# Interface mutations in a minibinder against an EthD domain-containing protein

A lone tryptophan marked the binding site on the target, an EthD domain-containing protein from Hypocreomycetidae. It lay among nonpolar helix and strand residues, bordered by lysines and aspartates.

Target sequence: MGTITTTALYPRTEGKKFDIDYYIGRHLPLAEKIWGPLGMKDWSVVAFKDDKAGNKPLYRYKVVSRWTSIDAIKKATTTAEGKAVLDDAVNYTDEVPIVLVGEENWSKSVDLARD

Starting binder sequence: SDEDEEDLIISLFATQWEIRGGLPFIKDPEELLEFIERKKKELQELLEEVVAEKPKGEKGKERKEELIEALEELIEMLEEKEEEVEEELEEEDQ

Here is the predicted structure of the unmutated complex.
Amino acid sequence: MGTITTTALYPRTEGKKFDIDYYIGRHLPLAEKIWGPLGMKDWSVVAFKDDKAGNKPLYRYKVVSRWTSIDAIKKATTTAEGKAVLDDAVNYTDEVPIVLVGEENWSKSVDLARD
Amino acid sequence: SDEDEEDLIISLFATQWEIRGGLPFIKDPEELLEFIERKKKELQELLEEVVAEKPKGEKGKERKEELIEALEELIEMLEEKEEEVEEELEEEDQ
Repeated sequence: MGTITTTALYPRTEGKKFDIDYYIGRHLPLAEKIWGPLGMKDWSVVAFKDDKAGNKPLYRYKVVSRWTSIDAIKKATTTAEGKAVLDDAVNYTDEVPIVLVGEENWSKSVDLARD
Repeated sequence: SDEDEEDLIISLFATQWEIRGGLPFIKDPEELLEFIERKKKELQELLEEVVAEKPKGEKGKERKEELIEALEELIEMLEEKEEEVEEELEEEDQ
């Protein structure tokens, strides 16, 4: 079984907000404190860019985490402390995320020929 | 089977996040009721699948009951919110 991943996509909806400073500075440290011991190994955040014509992407941010096991995400969603991370959303957004869980079964780092 | 339990856990995680991280923020009453109806259907289907699983031993029975409780809690949360929205709409019709 490949690495279990969780992905949250935050849509770009007119009139809605996402406080990236709170998310990076407060929410993710909370997630590390609570979900880390449960099995969240890492996280990454992608801020989607506008194109050259100024068209805006459908999503503001993508947040990906890798987990040690399915049991880890079970604990994150069934324990009171694990659910508390999800309840913090009121402090950084008023947008409903799209949440996906997956398996990273194919990956490779491509080594560049020069430094 | 173990793979079926894993699929149920995955589905619960995603649905739990969407509800807890999203339910408080849907302002339009029609959109909110549609979201609630869609999520209740998803949760009811998951609950049926969990109930149908054959637990393995006492620990399997405990895991099954834990999943059922989590699903029922979410359904109840959605039903309470649905009642609140319906009351709000009734007041606007005055």

The 94-residue binder met this surface mainly through its first helix. All structures, and all judgments that binding rose, fell or held, were computed rather than measured. Each step mutated the working design, meaning the best binder so far.

## Step 1: p.Ile9Glu + p.Glu73Gln

The mutations p.Ile9Glu + p.Glu73Gln gave a far worse predicted binder and were discarded. Binder Ile9, in helix 1, had rested against target Ile70, Ile73 and Lys74, while binder Glu73, in helix 3, had formed a salt bridge with target Lys83. The variant could not be placed reliably. Burying a carboxylate, neutralizing the bridge, or both may have been responsible.

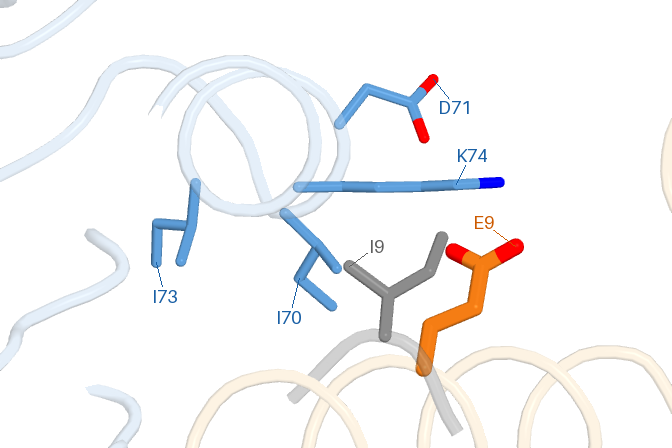
Binder p.Ile9Glu beside target Ile70, Asp71, Ile73 and Lys74, with the old side chain gray, the new one orange and target residues blue. These views use one predicted model apiece and draw its polar contacts as dashes; only those that persist from model to model count as bonds in the text.

## Step 2: p.Glu73Trp

For p.Glu73Trp, binding was predicted to be far looser than in the working design, which was retained. No dependable complex emerged. A bulky, neutral indole cannot replace the salt bridge to target Lys83, which suggested that charge or size mattered here.

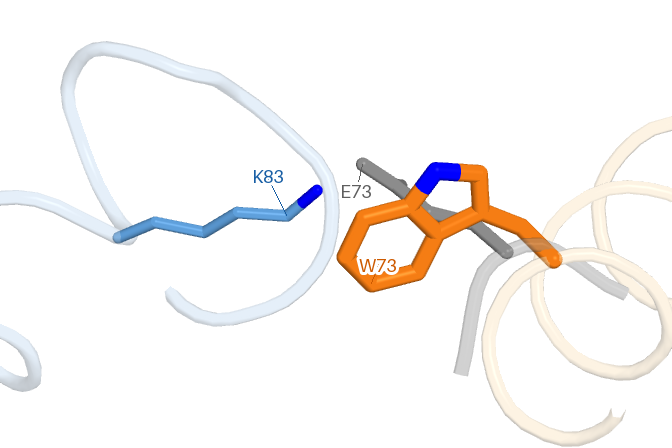
Binder p.Glu73Trp beside target Lys83.

## Step 3: p.Ile9Val

The consequence of p.Ile9Val was improved predicted binding, and it was carried forward. Valine, one carbon smaller, still touched target Ile70, Ile73 and Lys74. Binder Glu5 gained a salt bridge to target Lys74 and binder Gln16 another hydrogen bond to target Thr77, although some neighboring packing was lost. The smaller side chain may have let the helix settle differently.

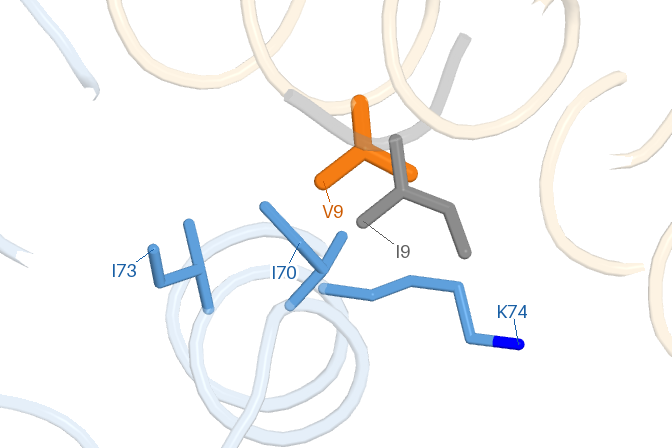
Binder p.Ile9Val with target Ile70, Ile73 and Lys74.

## Step 4: p.Glu6Arg + p.Gly22Ala

With p.Glu6Arg + p.Gly22Ala, the binder was predicted to hold the target far less firmly, and neither was kept. In helix 1, Glu6 had lain against target Ile70 and Gly22 had grazed target Val96. Without a trustworthy pose, the contacts could not implicate either the charge reversal or the added methyl group.

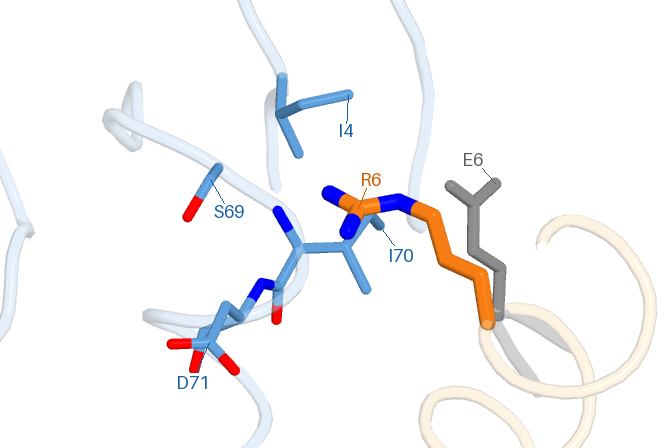
Binder p.Glu6Arg, overlaid on the earlier design's pose, near target Ile4, Ser69, Ile70 and Asp71.

## Step 5: p.Val9Glu + p.Gln16Val

With p.Val9Glu + p.Gln16Val in place, modelled engagement was far worse, and the pair was dropped. Its binding geometry was uncertain. Glutamate again put charge where the binder had met target Ile70 and Ile73, and valine lacked the amide that had hydrogen-bonded to target Thr77. Either could have been costly.

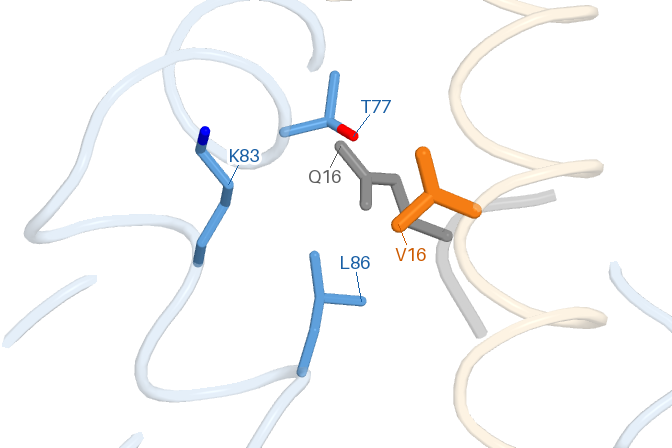
Binder p.Gln16Val, overlaid on the earlier design's pose, near target Thr77, Lys83 and Leu86.

## Step 6: p.Glu5Leu + p.Trp17Val

The pair p.Glu5Leu + p.Trp17Val made a far worse predicted binder and was rejected. Binder Trp17 had spanned target Trp35, Leu86, Ala89, Pro97 and Val99, a surface probably too broad for valine. Leucine also could not sustain the salt bridge to target Lys74. No reliable structure was available to distinguish these effects.

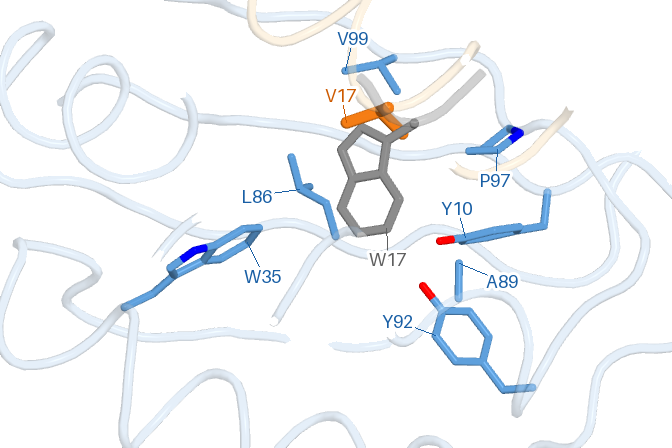
Binder p.Trp17Val among target Tyr10, Trp35, Leu86, Ala89, Pro97 and Val99.

## Step 7: p.Gln16Tyr + p.Phe25Pro

For p.Gln16Tyr + p.Phe25Pro, expected binding was far looser, leaving the working design unchanged. Binder Gln16 had hydrogen-bonded to target Thr77, and binder Phe25 had covered target Val90 and Asp94. The variant found no convincing placement. Tyrosine may have broken those hydrogen bonds, while proline, lacking a backbone NH, may have distorted the end of helix 1.

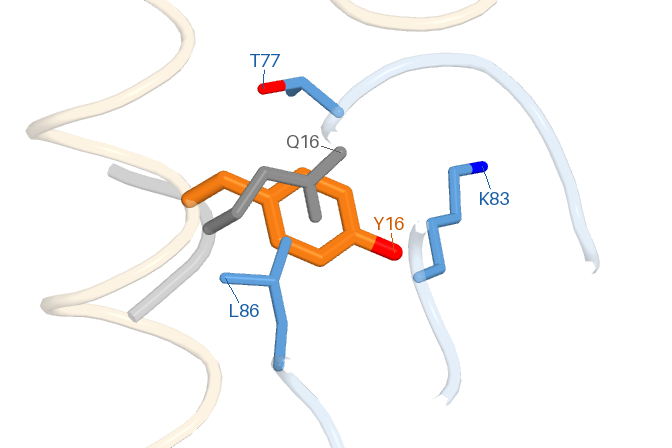
Binder p.Gln16Tyr with target Thr77, Lys83 and Leu86.

## Step 8: p.Pro24His + p.Phe25Gly

Following p.Pro24His + p.Phe25Gly, predicted binding improved, and both entered the working design. Binder His24 preserved proline's contact with target Val90 and added a hydrogen bond to target Asp94, whereas binder Gly25 only brushed the surface. The new polar contact or a more relaxed helix end may have outweighed the lost phenyl ring, but neither mutation was tested alone.

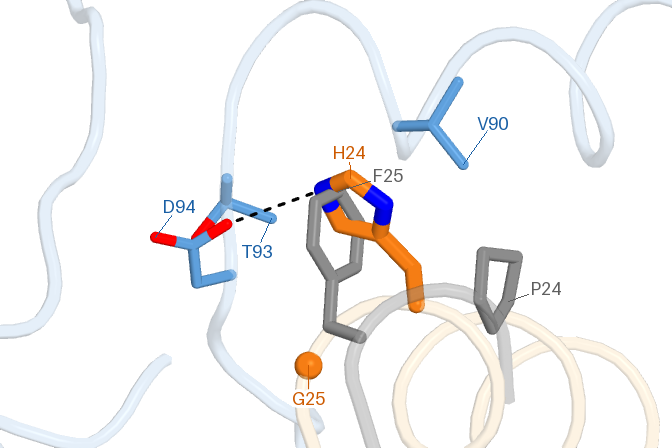
Binder p.Pro24His + p.Phe25Gly near target Val90, Thr93 and Asp94.

## Step 9: p.Ile10Trp

With p.Ile10Trp, the modelled binder held the target less firmly, so isoleucine stayed. The indole, on helix 1, kept contact with target Ile70 and Val101 and reached target Glu103, but binder Glu5 lost its salt bridge to target Lys74. The added bulk may have displaced this part of the helix.

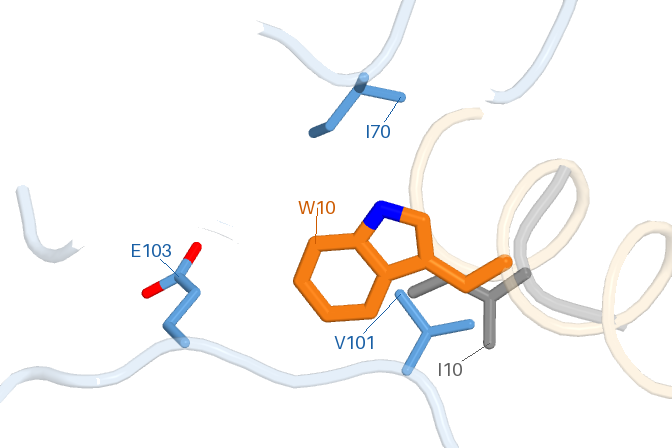
Binder p.Ile10Trp with target Ile70, Val101 and Glu103.

## Step 10: p.Ile19Val + p.Gly21Ala

With p.Ile19Val + p.Gly21Ala in place, predicted engagement was better, and both were adopted. Binder position 19 made no persistent contact before or after, and Ala21, like glycine, only skimmed the target loop around Val96. Binder Phe13, Gln16 and Trp17 gained packing against target Thr77, Lys83 and Ala8, respectively, while other contacts lapsed. Alanine's greater helix propensity offered a possible, unisolated explanation.

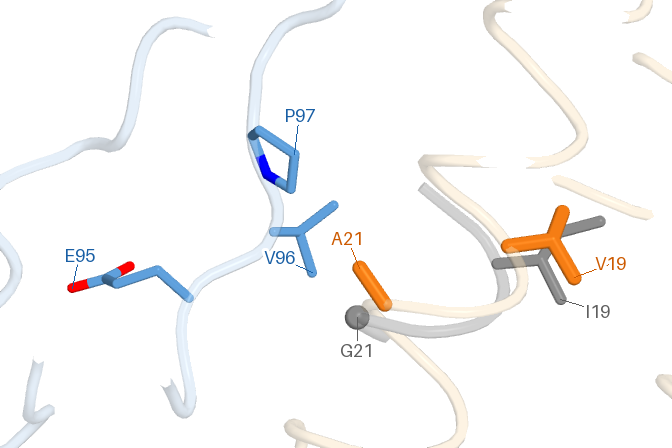
Binder p.Ile19Val + p.Gly21Ala with target Glu95, Val96 and Pro97.

## Step 11: p.Phe13Ala + p.Gly25Met

The combination p.Phe13Ala + p.Gly25Met yielded a far worse predicted binder and was set aside. Binder Phe13, midway along helix 1, had contacted target Thr6, Ile73, Thr77 and Val99; alanine reached only Thr77. Binder Met25 spread over target Ala89, Val90, Thr93 and Asp94, but this peripheral packing apparently could not replace a central aromatic ring.

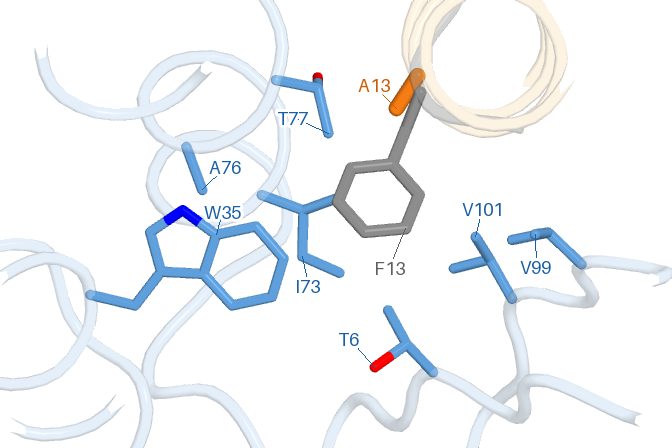
Binder p.Phe13Ala among target Thr6, Trp35, Ile73, Thr77 and Val99.

## Step 12: p.Gln16Tyr + p.Arg63Glu

For p.Gln16Tyr + p.Arg63Glu, computed binding was looser, and neither was retained. Tyrosine exchanged glutamine's hydrogen bond to the target Thr77 backbone for one to target Asp87. In helix 3, binder Glu63 paired with target Lys74, which arginine had scarcely reached, but also approached target Asp71. The lost backbone bond or repulsion between the acids may have outweighed the gains.

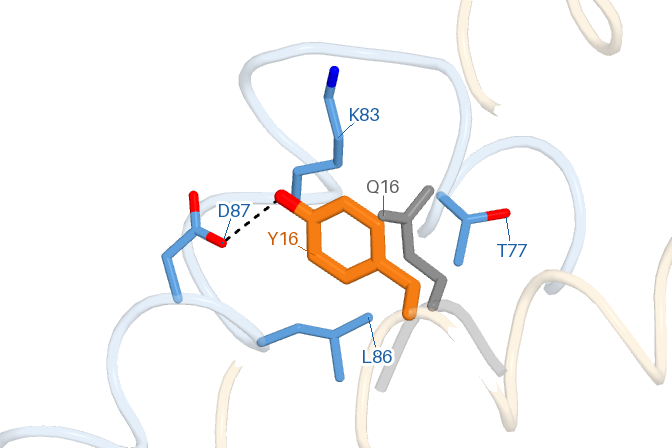
Binder p.Gln16Tyr with target Thr77, Lys83, Leu86 and Asp87.

## Step 13: p.Glu18His + p.Arg20Ile

The effect of p.Glu18His + p.Arg20Ile was a large decline in predicted binding, and both were discarded. Binder His18 lost glutamate's packing and backbone hydrogen bond at target Val99. Binder Ile20 touched only target Leu86, giving up arginine's salt bridge to target Asp87. Removing a positive charge near target Lys83 apparently did not compensate.

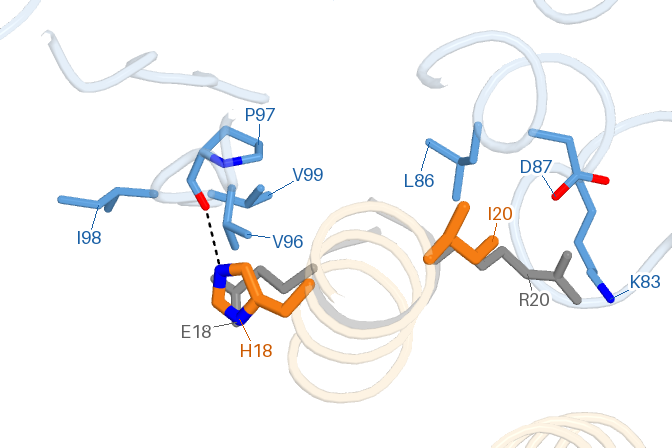
Binder p.Glu18His + p.Arg20Ile with target Lys83, Leu86, Asp87, Val96 and Val99.

## Step 14: p.Gln16Tyr + p.Glu18Ile

With p.Gln16Tyr + p.Glu18Ile, the binder was expected to hold the target far less firmly, and the working design stood. Both new side chains still touched the target, and tyrosine again bonded to target Asp87. However, the hydrogen bonds to the target backbone at Thr77 and Val99 disappeared, which together may have loosened the helix's alignment.

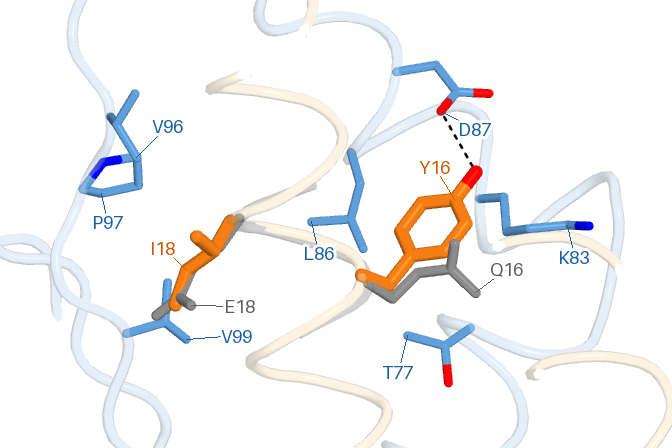
Binder p.Gln16Tyr + p.Glu18Ile with target Thr77, Lys83, Asp87, Val96 and Val99.

## Step 15: p.Ala14Arg + p.Glu31Lys

With p.Ala14Arg + p.Glu31Lys in place, predicted engagement was about equal to that of the working design, which was kept. Arginine, like alanine, lay against target Val99. In helix 2, binder Lys31 gave up glutamate's salt bridge to target Lys16, and elsewhere binder Glu18 lost its bond to the target Val99 backbone. Neither interaction therefore appeared essential.

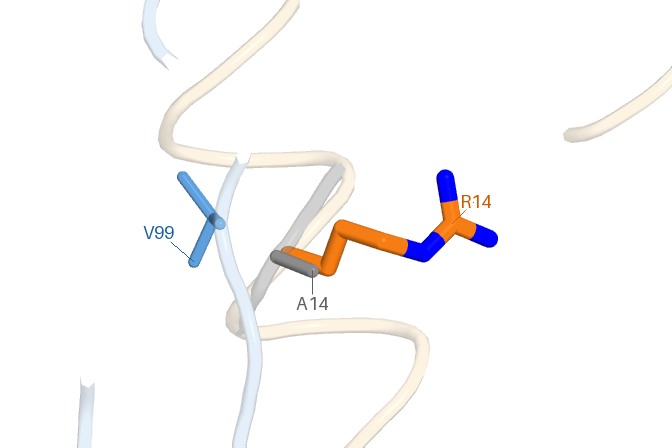
Binder p.Ala14Arg beside target Val99.

## Step 16: p.Ala14Ile + p.Glu31Asn

The mutations p.Ala14Ile + p.Glu31Asn produced a better predicted binder and were carried forward. Binder Ile14 extended beyond target Val99 to Val101, which binder Phe13 now also touched. The links to target Lys16 and the Val99 backbone were lost, as in the previous step. Branched nonpolar packing against the strand was thus a plausible source of the gain, although binder Asn31 could have contributed.

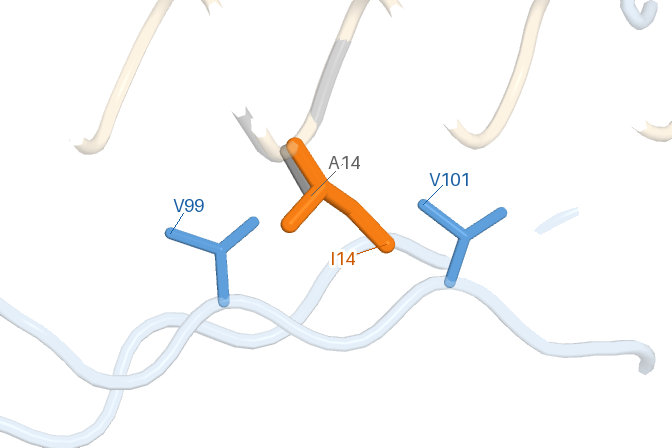
Binder p.Ala14Ile with target Val99 and Val101.

## Step 17: p.Arg20Tyr + p.Glu66Asp

For p.Arg20Tyr + p.Glu66Asp, modelled binding was looser, and the pair was dropped. Binder Tyr20 rested on target Leu86 and Asp87 but could not form arginine's salt bridge. In helix 3, the shorter Asp66 preserved the ion pair with target Lys74 and touched target Thr78, making position 20 the likelier cause.

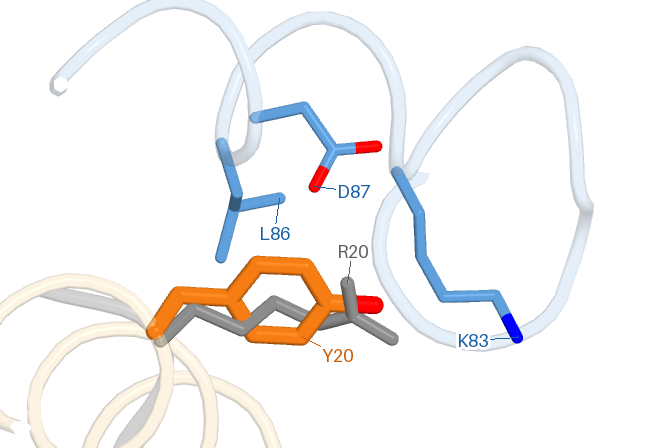
Binder p.Arg20Tyr with target Lys83, Leu86 and Asp87.

## Step 18: p.Trp17Val + p.Glu80Lys

After p.Trp17Val + p.Glu80Lys, predicted binding worsened, and neither was adopted. Binder Trp17 had reached target Ala8, Trp35, Leu86, Pro97 and Val99; valine retained only Val99. Binder position 80, in helix 3, had no lasting target contact with either side chain, so the missing indole probably explained the decline.

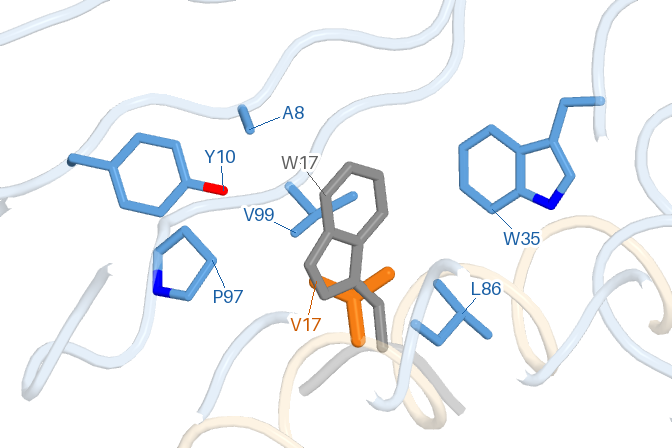
Binder p.Trp17Val among target Ala8, Tyr10, Trp35, Leu86, Pro97 and Val99.

## Combined design: p.Ile9Val + p.Ala14Ile + p.Ile19Val + p.Gly21Ala + p.Pro24His + p.Phe25Gly + p.Glu31Asn

The design from step 16 was the best overall, with a confidently modelled interface and far better predicted binding than the starting binder.

Final binder sequence: SDEDEEDLVISLFITQWEVRAGLHGIKDPENLLEFIERKKKELQELLEEVVAEKPKGEKGKERKEELIEALEELIEMLEEKEEEVEEELEEEDQ

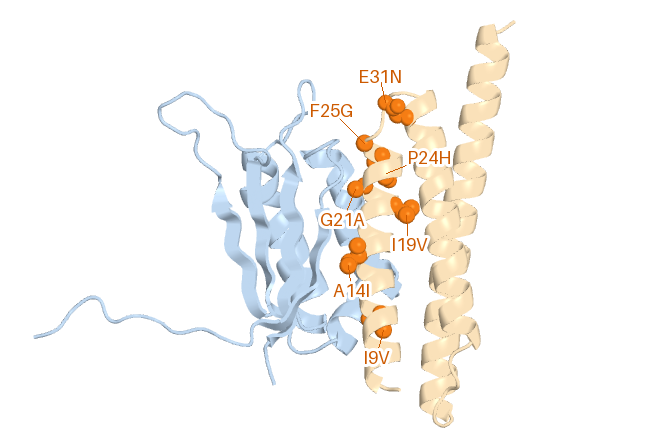
The whole final complex, with the target pale blue, the binder pale orange and side chains that differ from the start as orange spheres.

## What the predictions favored

The predictions favored a helix with aromatic residues at the center of its binding face: Phe13 against target Ile73 and Val99, and Trp17 against target Trp35 and Leu86. Around them, branched aliphatic side chains suited binder positions 9, 10 and 14, facing target Ile70, Val99 and Val101. The helix end fared well with Ala21, His24 and Gly25, all introduced in paired mutations.

The favored polar contacts ran from binder Gln16 to the target Thr77 backbone, from binder Arg20 to target Asp87, and from binder Glu66 and Glu73 to target Lys74 and Lys83, respectively. Single mutations argued against tryptophan at binder positions 10 and 73. Paired mutations argued, less directly, against placing glutamate at binder position 9, shrinking either central aromatic residue, or trading Gln16 or Arg20 for a more hydrophobic side chain.